Target, the arsenical resistance repressor ArsD from Eubacteriaceae: MSKVEIFDPAMCCSTGVCGPGVDPELLRMATMVSNLVKLHKDVIRHNLSEEPQVYVDNAEVNTVLLNEGADSLPITLVDGEVYRKGSYPSNEELMEWTGTDRSEMAMAMLQEKLSKSSCCCGGDKGGDGGCCG
Starting binder, a 68-residue minibinder: SHHKRRQLRKLLRQIAKFRKFLILLVERLLKEAKKKSRKEIRRVMRNIAKIGRQFMRVIAQKLKRILN

Structure prediction before any mutation:
């Protein structure tokens, strides 16, 4: 299982609601990373507008930014090495790098859907057995 | 309002952090300038300027959301 770091360009937020429209690629990435984090995979996203110091402190990222400019973002590192520049990795690449199989991911996706549709009440986290609509 | 003031202070802190980031990029370019051609230095300066412009666009969007 590898550590995956995604260095986003400067943006208002990671979910693709950064202007008048929704960016499906950013929504895909936000969903996928959220699911991988729930599966306890070693994946993290950085936003240049929120964490610029992280981009300076990482010599690989800093060098790419200086030499290739902002169009090199997003940058994906796998175990500290640049694996992708200028575009986001595919869902398959993310699963491969994090050691996530399809059944594992399918369960995370199902649980996400059930959580949104069936309950905002405090199920196991709230300690009572209520249900939200 | 109190919520708007808190969000504006957060935005100002983001601007300050980003200014430091741009300064550090320029400092690194200056350290490496001896190894770079004039054409390469100009290209890197354009890259840094573009990064700054993209950040300012994000700040403008955040400010619009705070003030609405």
């Amino acid at each position: 299982m590898s550590k995956v770091e995604i260095f986003d360009p400067a943006m208002c937020c990671s979910t693709g609601v950064c202007g008048p429209g929704v960016d499906p690629e950013l929504l895909r990435m936000a969903t996928m990373v959220s699911n991988l984090v729930k599966l306890h995979k070693d994946v993290i996203r950085h936003n240049l507008s929120e964490e610029p110091q992280v981009y300076v402190d990482n010599a690989e990222v800093n060098t790419v930014l200086l030499n290739e400019g902002a169009d090199s973002l997003p940058i994906t590192l796998v175990d500290g090495e640049v694996y992708r520049k200028g575009s986001y990795p595919s869902n398959e690449e993310l699963m491969e790098w994090t050691g996530t199989d399809r059944s594992e991911m399918a369960m995370a996706m199902l649980q996400e859907k059930l959580s949104k549709s069936s309950c905002c009440c405090g199920g196991d986290k709230g300690g009572d057995g209520g249900c939200c609509g | 309002s109190h919520h708007k003031r808190r969000q504006l202070r957060k935005l100002l802190r983001q601007i300050a952090k980003f200014r430091k980031f741009l300064i550090l990029l320029v400092e690194r370019l200056l350290k490496e300038a001896k190894k770079k051609s004039r054409k390469e230095i100009r290209r890197v300066m354009r890259n840094i300027a573009k990064i700054g412009r993209q950040f300012m666009r994000v700040i403008a969007q955040k400010l619009k959301r705070i003030l609405n």

The binder lays two helices against the target. The site has a greasy center, formed by target residues L48, P52, V56, L65, L66 and A70, with polar groups around it: S49, E50, N62, N67 and E68. A loop with P9, A10, M11 and C12 lies at one side. In the starting design, binder residues F18, F21 and L25 on helix 1 and V44, I51, F55 and V58 on helix 2 supply most of the nonpolar contact. All structures and outcomes below are computed; no experiment has tested them.

Each round changes the working design, the best one so far. Try to answer before reading on.

True or false: the variant with F to W at position 21 and L to Q at position 24, both on helix 1, binds the target less tightly than the working design does.
Prediction: True, it binds less tightly. In the working design, F21 packs against the target's L48, P52 and V56, while L24 only grazes Q53 and V56. The model finds no reliable placement for the variant. A likely factor is polar Q24 facing a nonpolar surface, but the two changes are not separated. The working design stays as it was.

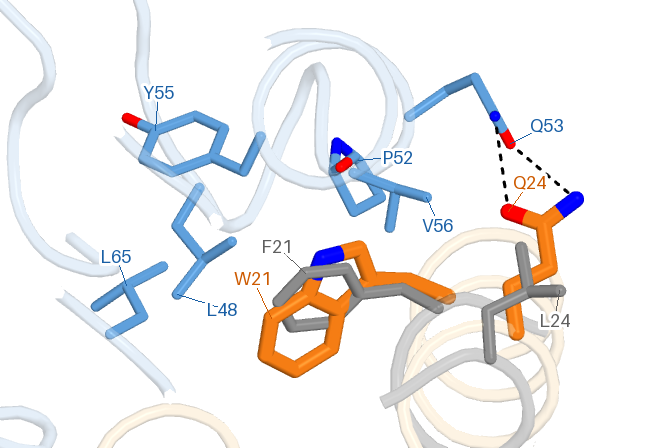
F to W at position 21 and L to Q at position 24, with the old side chains gray, the new ones orange and target residues L48, P52, Q53, Y55, V56 and L65 blue. In every panel, a dashed line is a polar contact in that particular model; the description keeps to bonds found in a majority of the models.

Does combining F to H at position 18 (helix 1) with V to A at 44 and Q to M at 54 (both helix 2) strengthen the binding of the binder to the target?
Prediction: Yes, it strengthens binding. F18 had packed on the target's L48 and P52; H18 turns to S49 and hydrogen-bonds with it. M54 now packs on P9, A10 and A70, where Q54 had little contact, while A44 loses most of V44's hold on L66. Polar histidine plausibly suits S49, though the round cannot say which substitution helps. All three are carried forward.

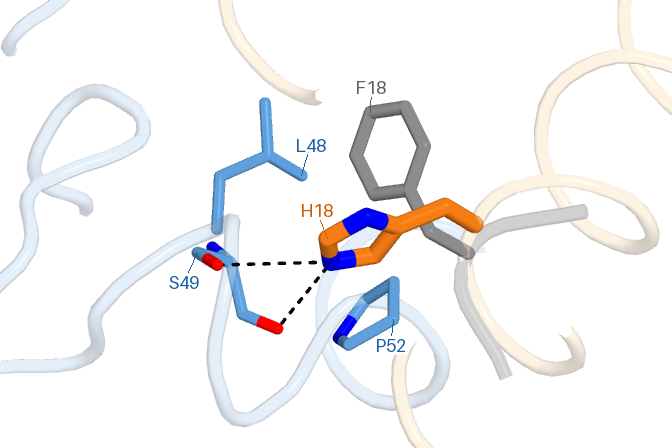
F to H at position 18, with target residues L48, S49 and P52.

What happens to affinity for the target when F to L at position 21, L to F at 29 (both helix 1) and R to A at 43 (helix 2) are introduced together?
Prediction: Affinity falls, by a large margin. F21 had been packing on the target's L48, P52, Y55 and V56; L29 and R43 had only slight contact, with L66 and N67. The variant has no dependable modelled pose, so its contacts cannot be compared. Losing the aromatic ring at 21 may contribute. None of the three is kept.

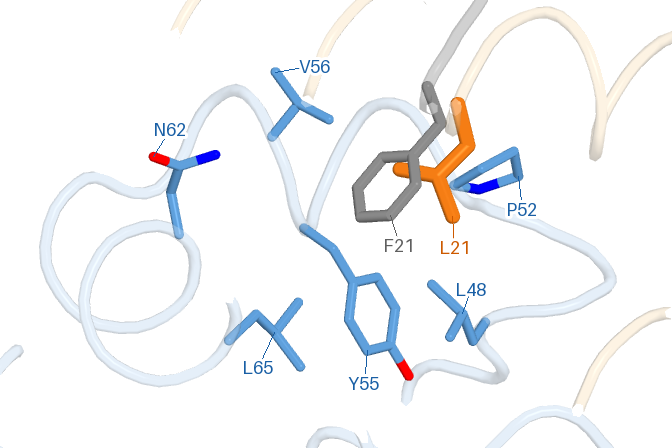
F to L at position 21, with target residues L48, P52, Y55, V56, N62 and L65.

True or false: the variant with F to L at position 55, on helix 2, binds the target less tightly than the working design does.
Prediction: False; it binds much more tightly. This substitution is alone, so the gain belongs to it. Yet L55 touches less than F55 did: it keeps L48 of the target but gives up A10 and S49. Nearby, R43 gains a hydrogen bond to the backbone of N67, while H18 loses one to S49. The smaller side chain may simply fit better, though the contacts don't fully explain so large a gain. L55 joins the working design.

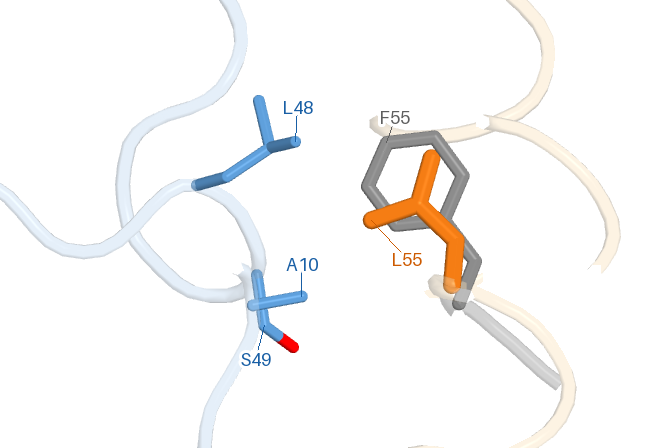
F to L at position 55, with target residues A10, L48 and S49.

Does combining F to Y at position 21 (helix 1), K to V at 36 (the loop) and M to L at 54 (helix 2) strengthen binding to the target?
Prediction: No, binding gets weaker. Y21 keeps all of F21's packing on the target's L48, P52, Y55 and V56. The losses lie elsewhere: V36 cannot replace K36's hydrogen bond to N67, and L54 has only light contact with A10 and A70, where M54 packed well. Nonpolar valine in place of a polar partner is a plausible part of the cost. The working design is unchanged.

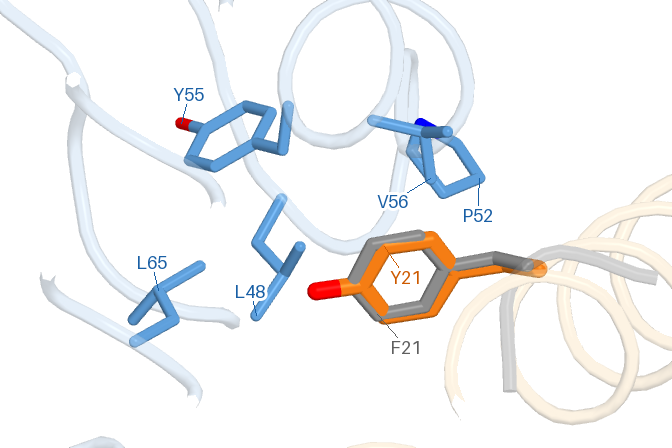
F to Y at position 21, with target residues L48, P52, Y55, V56 and L65.

What happens to affinity for the target when R becomes N at both position 28 (helix 1) and position 43 (helix 2)?
Prediction: Affinity rises. N28 still hydrogen-bonds to the target's N62, though it drops R28's contacts with T63 and L66. N43 keeps the hydrogen bond to the backbone of N67. Binder residues L25 and L29 gain packing on V56 and L66. Shorter, uncharged side chains seem able to do these polar jobs, but the pair cannot be split. Both are carried forward.

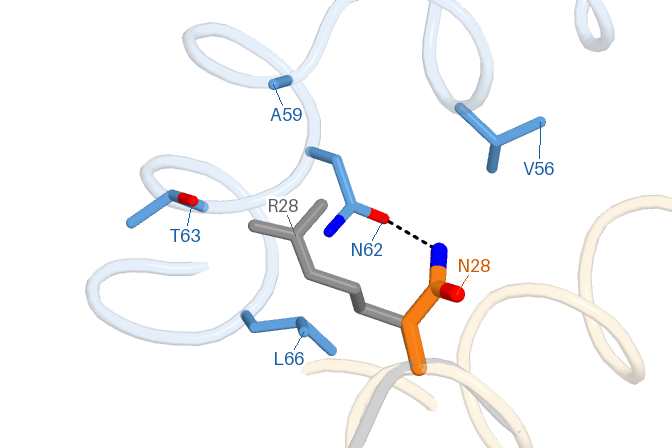
R to N at position 28, with target residues V56, A59, N62, T63 and L66.

True or false: the variant with L to W at position 29 (helix 1) and L to N at position 55 (helix 2) binds the target less tightly than the working design does.
Prediction: True, it binds far less tightly. L29 had packed on the target's L66 and L55 on L48; the variant settles into no trustworthy pose. Polar N55 is a poor match for greasy L48, which may matter, but W29 changed too. Both substitutions are dropped.

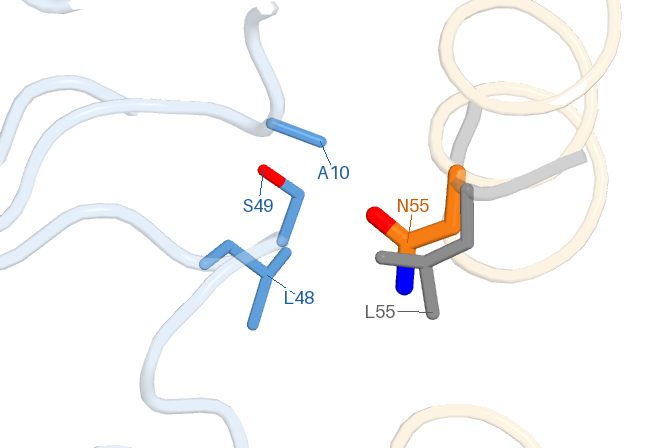
L to N at position 55, with target residues A10, L48 and S49.

Does combining N to Y at position 43, L to D at 55 and V to T at 58, all on helix 2, strengthen binding to the target?
Prediction: No, binding gets much weaker. The working design has N43 hydrogen-bonded to the backbone of the target's N67, L55 against L48, and V58 packed on A10, M11, C12 and S49. No firm placement emerges for the variant. A charged D55 beside L48 is an evident mismatch, though blame cannot be divided among the three. The working design stands.

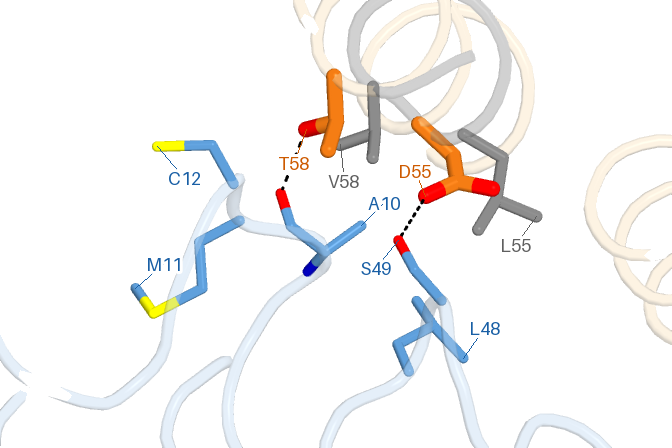
V to T at position 58 and L to D at position 55, with target residues A10, M11, C12, L48 and S49.

What happens to affinity for the target when Q to K at position 14 (helix 1), L to S at 55 and V to W at 58 (both helix 2) are introduced together?
Prediction: Affinity falls sharply. Q14 had hydrogen-bonded to the target's S49 and E50, L55 had covered L48, and V58 had packed around A10, M11, C12 and S49. The model cannot place the variant with confidence. Small, polar S55 would give L48 little nonpolar cover, one possible reason among several. Nothing is carried forward.

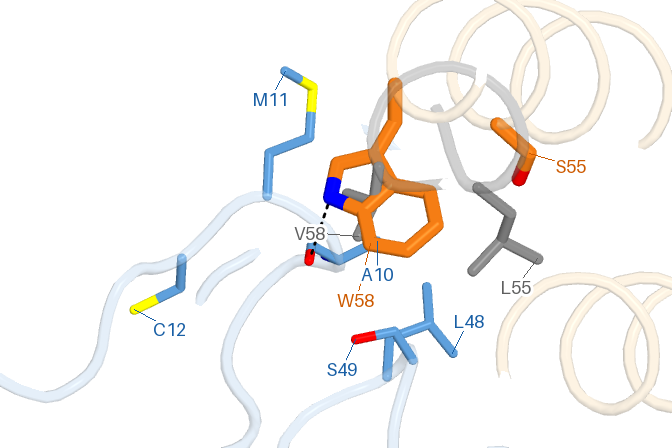
V to W at position 58 and L to S at position 55, with target residues A10, M11, C12, L48 and S49.

True or false: the variant with L to W at position 29 (helix 1), N to A at 43 and R to Y at 65 (both helix 2) binds the target less tightly than the working design does.
Prediction: True, it binds less tightly. W29 still packs on the target's L66, and Y65 on C18, though R65's hydrogen bond to the C18 backbone is gone. A43 touches nothing steadily: alanine has no polar group to replace N43's hydrogen bond to the N67 backbone, which may be part of the loss. The working design keeps its old residues.

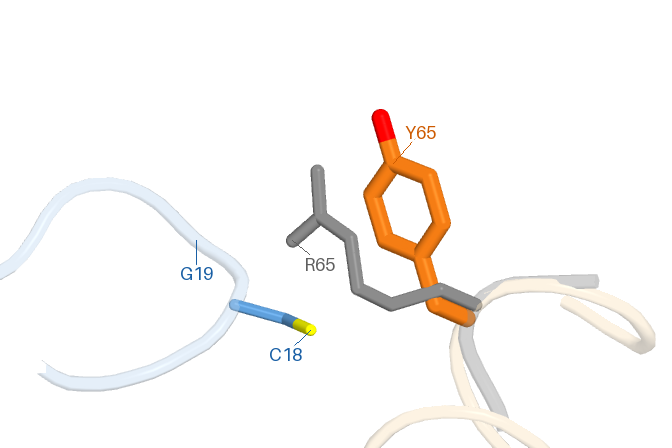
R to Y at position 65, with target residues C18 and G19.

Does combining L to N at position 25 (helix 1), I to L at 48 and K to V at 62 (both helix 2) strengthen binding to the target?
Prediction: No, binding gets much weaker. L25 had packed on the target's V56 and L66, I48 on L66, and K62 on C12 with a salt bridge to E50. The variant yields no reliable pose. Polar N25 suits that nonpolar pocket poorly, and V62 cannot form a salt bridge; either could contribute. All three are set aside.

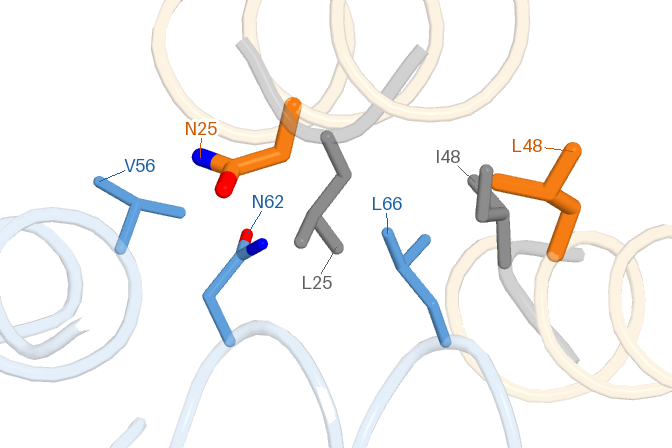
L to N at position 25 and I to L at position 48, laid onto the earlier design's pose, with target residues V56, N62 and L66.

What happens to affinity for the target when L to A at position 25, on helix 1, is introduced alone?
Prediction: Affinity falls sharply, and this substitution alone accounts for it. A25 barely reaches the target's L66 and loses V56. Its neighbors suffer as well: N28 lets go of N62, and L29 no longer packs on L66. Alanine is probably too small to fill the space leucine held. L25 stays.

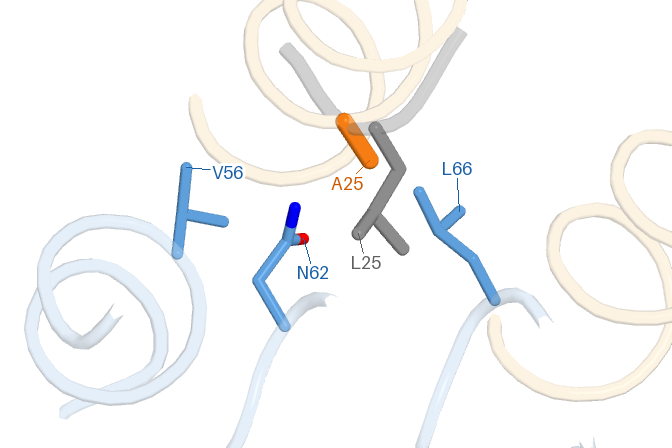
L to A at position 25, with target residues V56, N62 and L66.

True or false: the variant with Q to E at position 14 (helix 1), I to L at 51 and R to M at 65 (both helix 2) binds the target less tightly than the working design does.
Prediction: False; it binds more tightly. E14 keeps a hydrogen bond to the target's S49 but not to E50, as might be expected between two acids. L51 packs on L65 and A70 just as I51 did. M65 loses contact with C18, and K62 loses its salt bridge to E50. Binder residues K17 and F21 gain packing on P52 and L65. Contacts are both won and lost, so the source of the gain is unclear. All three substitutions are carried forward.

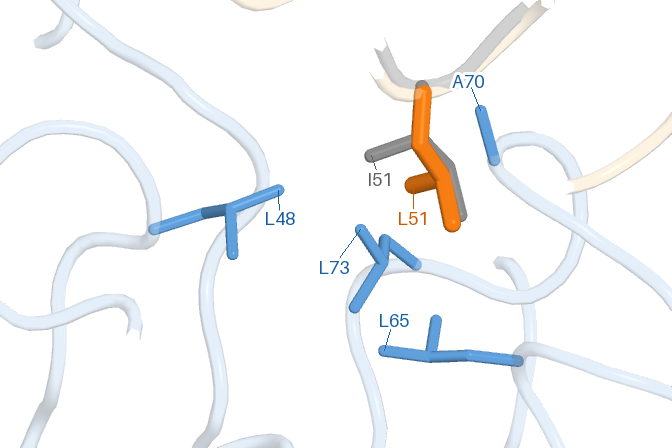
I to L at position 51, with target residues L48, L65, A70 and L73.

Does combining K to R at position 17 (helix 1) with N to Y at position 47 (helix 2) strengthen binding to the target?
Prediction: No, binding gets much weaker. Y47 still packs on the target's N67, E68 and G69, but N47's hydrogen bonds to the backbone of L66 and N67 disappear, as does N43's to N67. R17 has only light contact with P52. Tyrosine's bulk may disturb this polar corner, though R17 changed as well. The working design is unchanged.

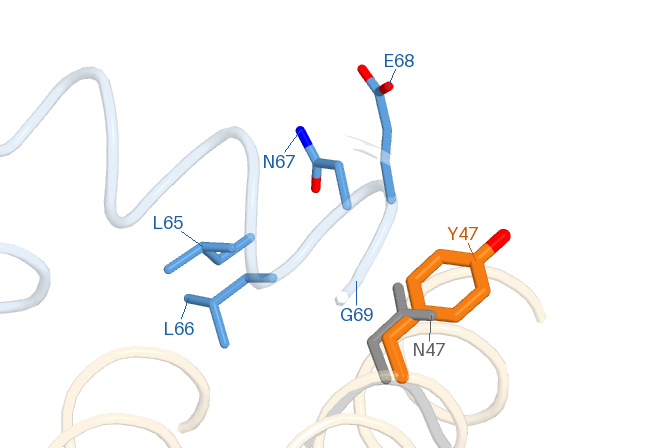
N to Y at position 47, with target residues L65, L66, N67, E68 and G69.

What happens to affinity for the target when L to F at position 51, on helix 2, is introduced alone?
Prediction: Affinity falls sharply. F51 actually touches more of the target, adding L48 and G69 to L65 and A70. But binder residue L29 loses L66, and M54 loses P9. The larger ring may push its surroundings out of place; more contact at one position is not a better interface. L51 stays.

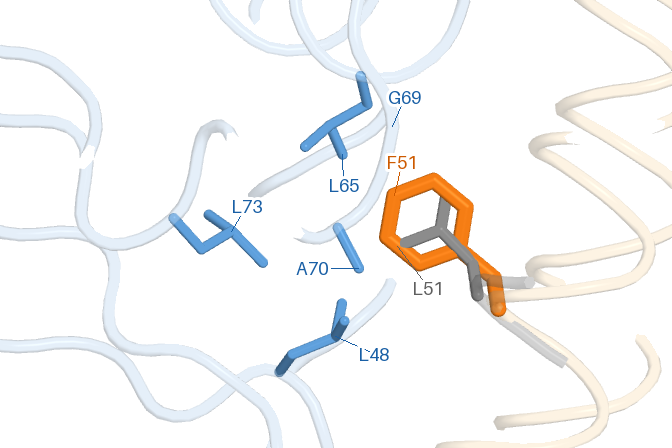
L to F at position 51, with target residues L48, L65, G69, A70 and L73.

True or false: the variant with N to P at position 47, L to N at 51 and V to N at 58, all on helix 2, binds the target less tightly than the working design does.
Prediction: True, it binds far less tightly. At stake are N47's hydrogen bonds to the backbone of the target's L66 and N67, L51's packing on L65 and A70, and V58's on A10 and M11. The variant finds no convincing pose. Proline commonly disrupts helices, and asparagine is polar where nonpolar residues had packed, so several causes are possible. None is kept.

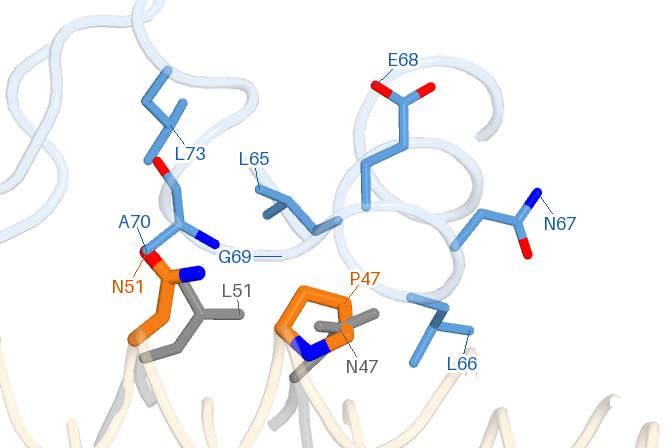
N to P at position 47 and L to N at position 51, laid onto the earlier design's pose, with target residues L65, L66, N67, E68, G69, A70 and L73.

Does combining L to A at position 25 (helix 1) with I to L at position 48 (helix 2) strengthen binding to the target?
Prediction: No, binding gets much weaker. L48 of the binder packs on the target's L66 just as I48 did, but A25 only brushes V56. N28 again loses N62, and F21 loses L65. The small alanine is the likelier problem, since it also failed alone. The working design remains as it was.

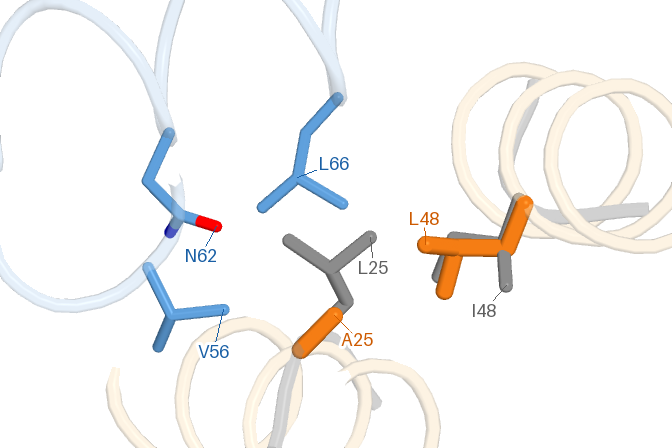
L to A at position 25 and I to L at position 48, with target residues V56, N62 and L66.

The best design overall is therefore the one that took in E14, L51 and M65, on top of the earlier gains: SHHKRRQLRKLLREIAKHRKFLILLVENLLKEAKKKSRKEIRNAMRNIAKLGRMLMRVIAQKLKMILN
It is predicted to bind far better than the starting design, with a confident modelled interface.

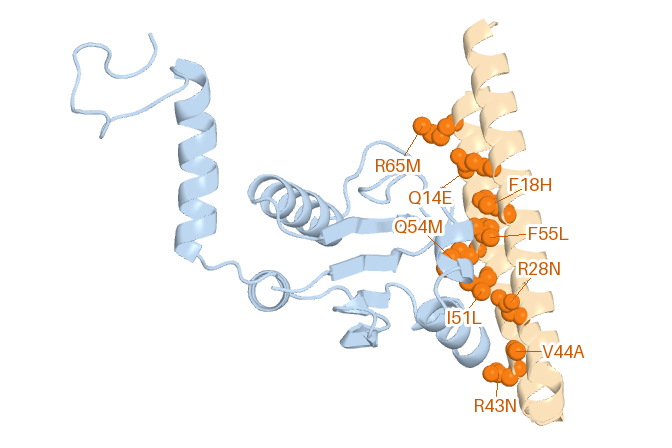
The whole final complex, with the target pale blue, the binder pale orange and the side chains that differ from the start shown as orange spheres.

What does this target want from a binder? The predictions favor well-sized nonpolar side chains over its greasy center. The clearest evidence comes from single substitutions: leucine at 25 rather than alanine, leucine at 55 rather than phenylalanine, and leucine at 51 rather than phenylalanine. Polar replacements at 25, 51 and 55 appear only in losing combinations, so they look unwise but are not individually proven harmful. F21 also seems worth keeping: W, L and Y all came with losses, always alongside other changes. The same caution applies to V58, where T, W and N each came with a large loss.

Around the center, the predictions favor modest polar side chains: H18 and E14 near S49, N28 near N62, and N43 and N47 at the backbone around L66 and N67. Arginine also served at 28 and 43, so asparagine is not the only option there. M54 suits the surface made by P9, A10 and A70. Contact at 65 appears dispensable, since the best design does without it.

Avoid leaving a gap at 25, crowding 51, or judging a substitution by contact count alone.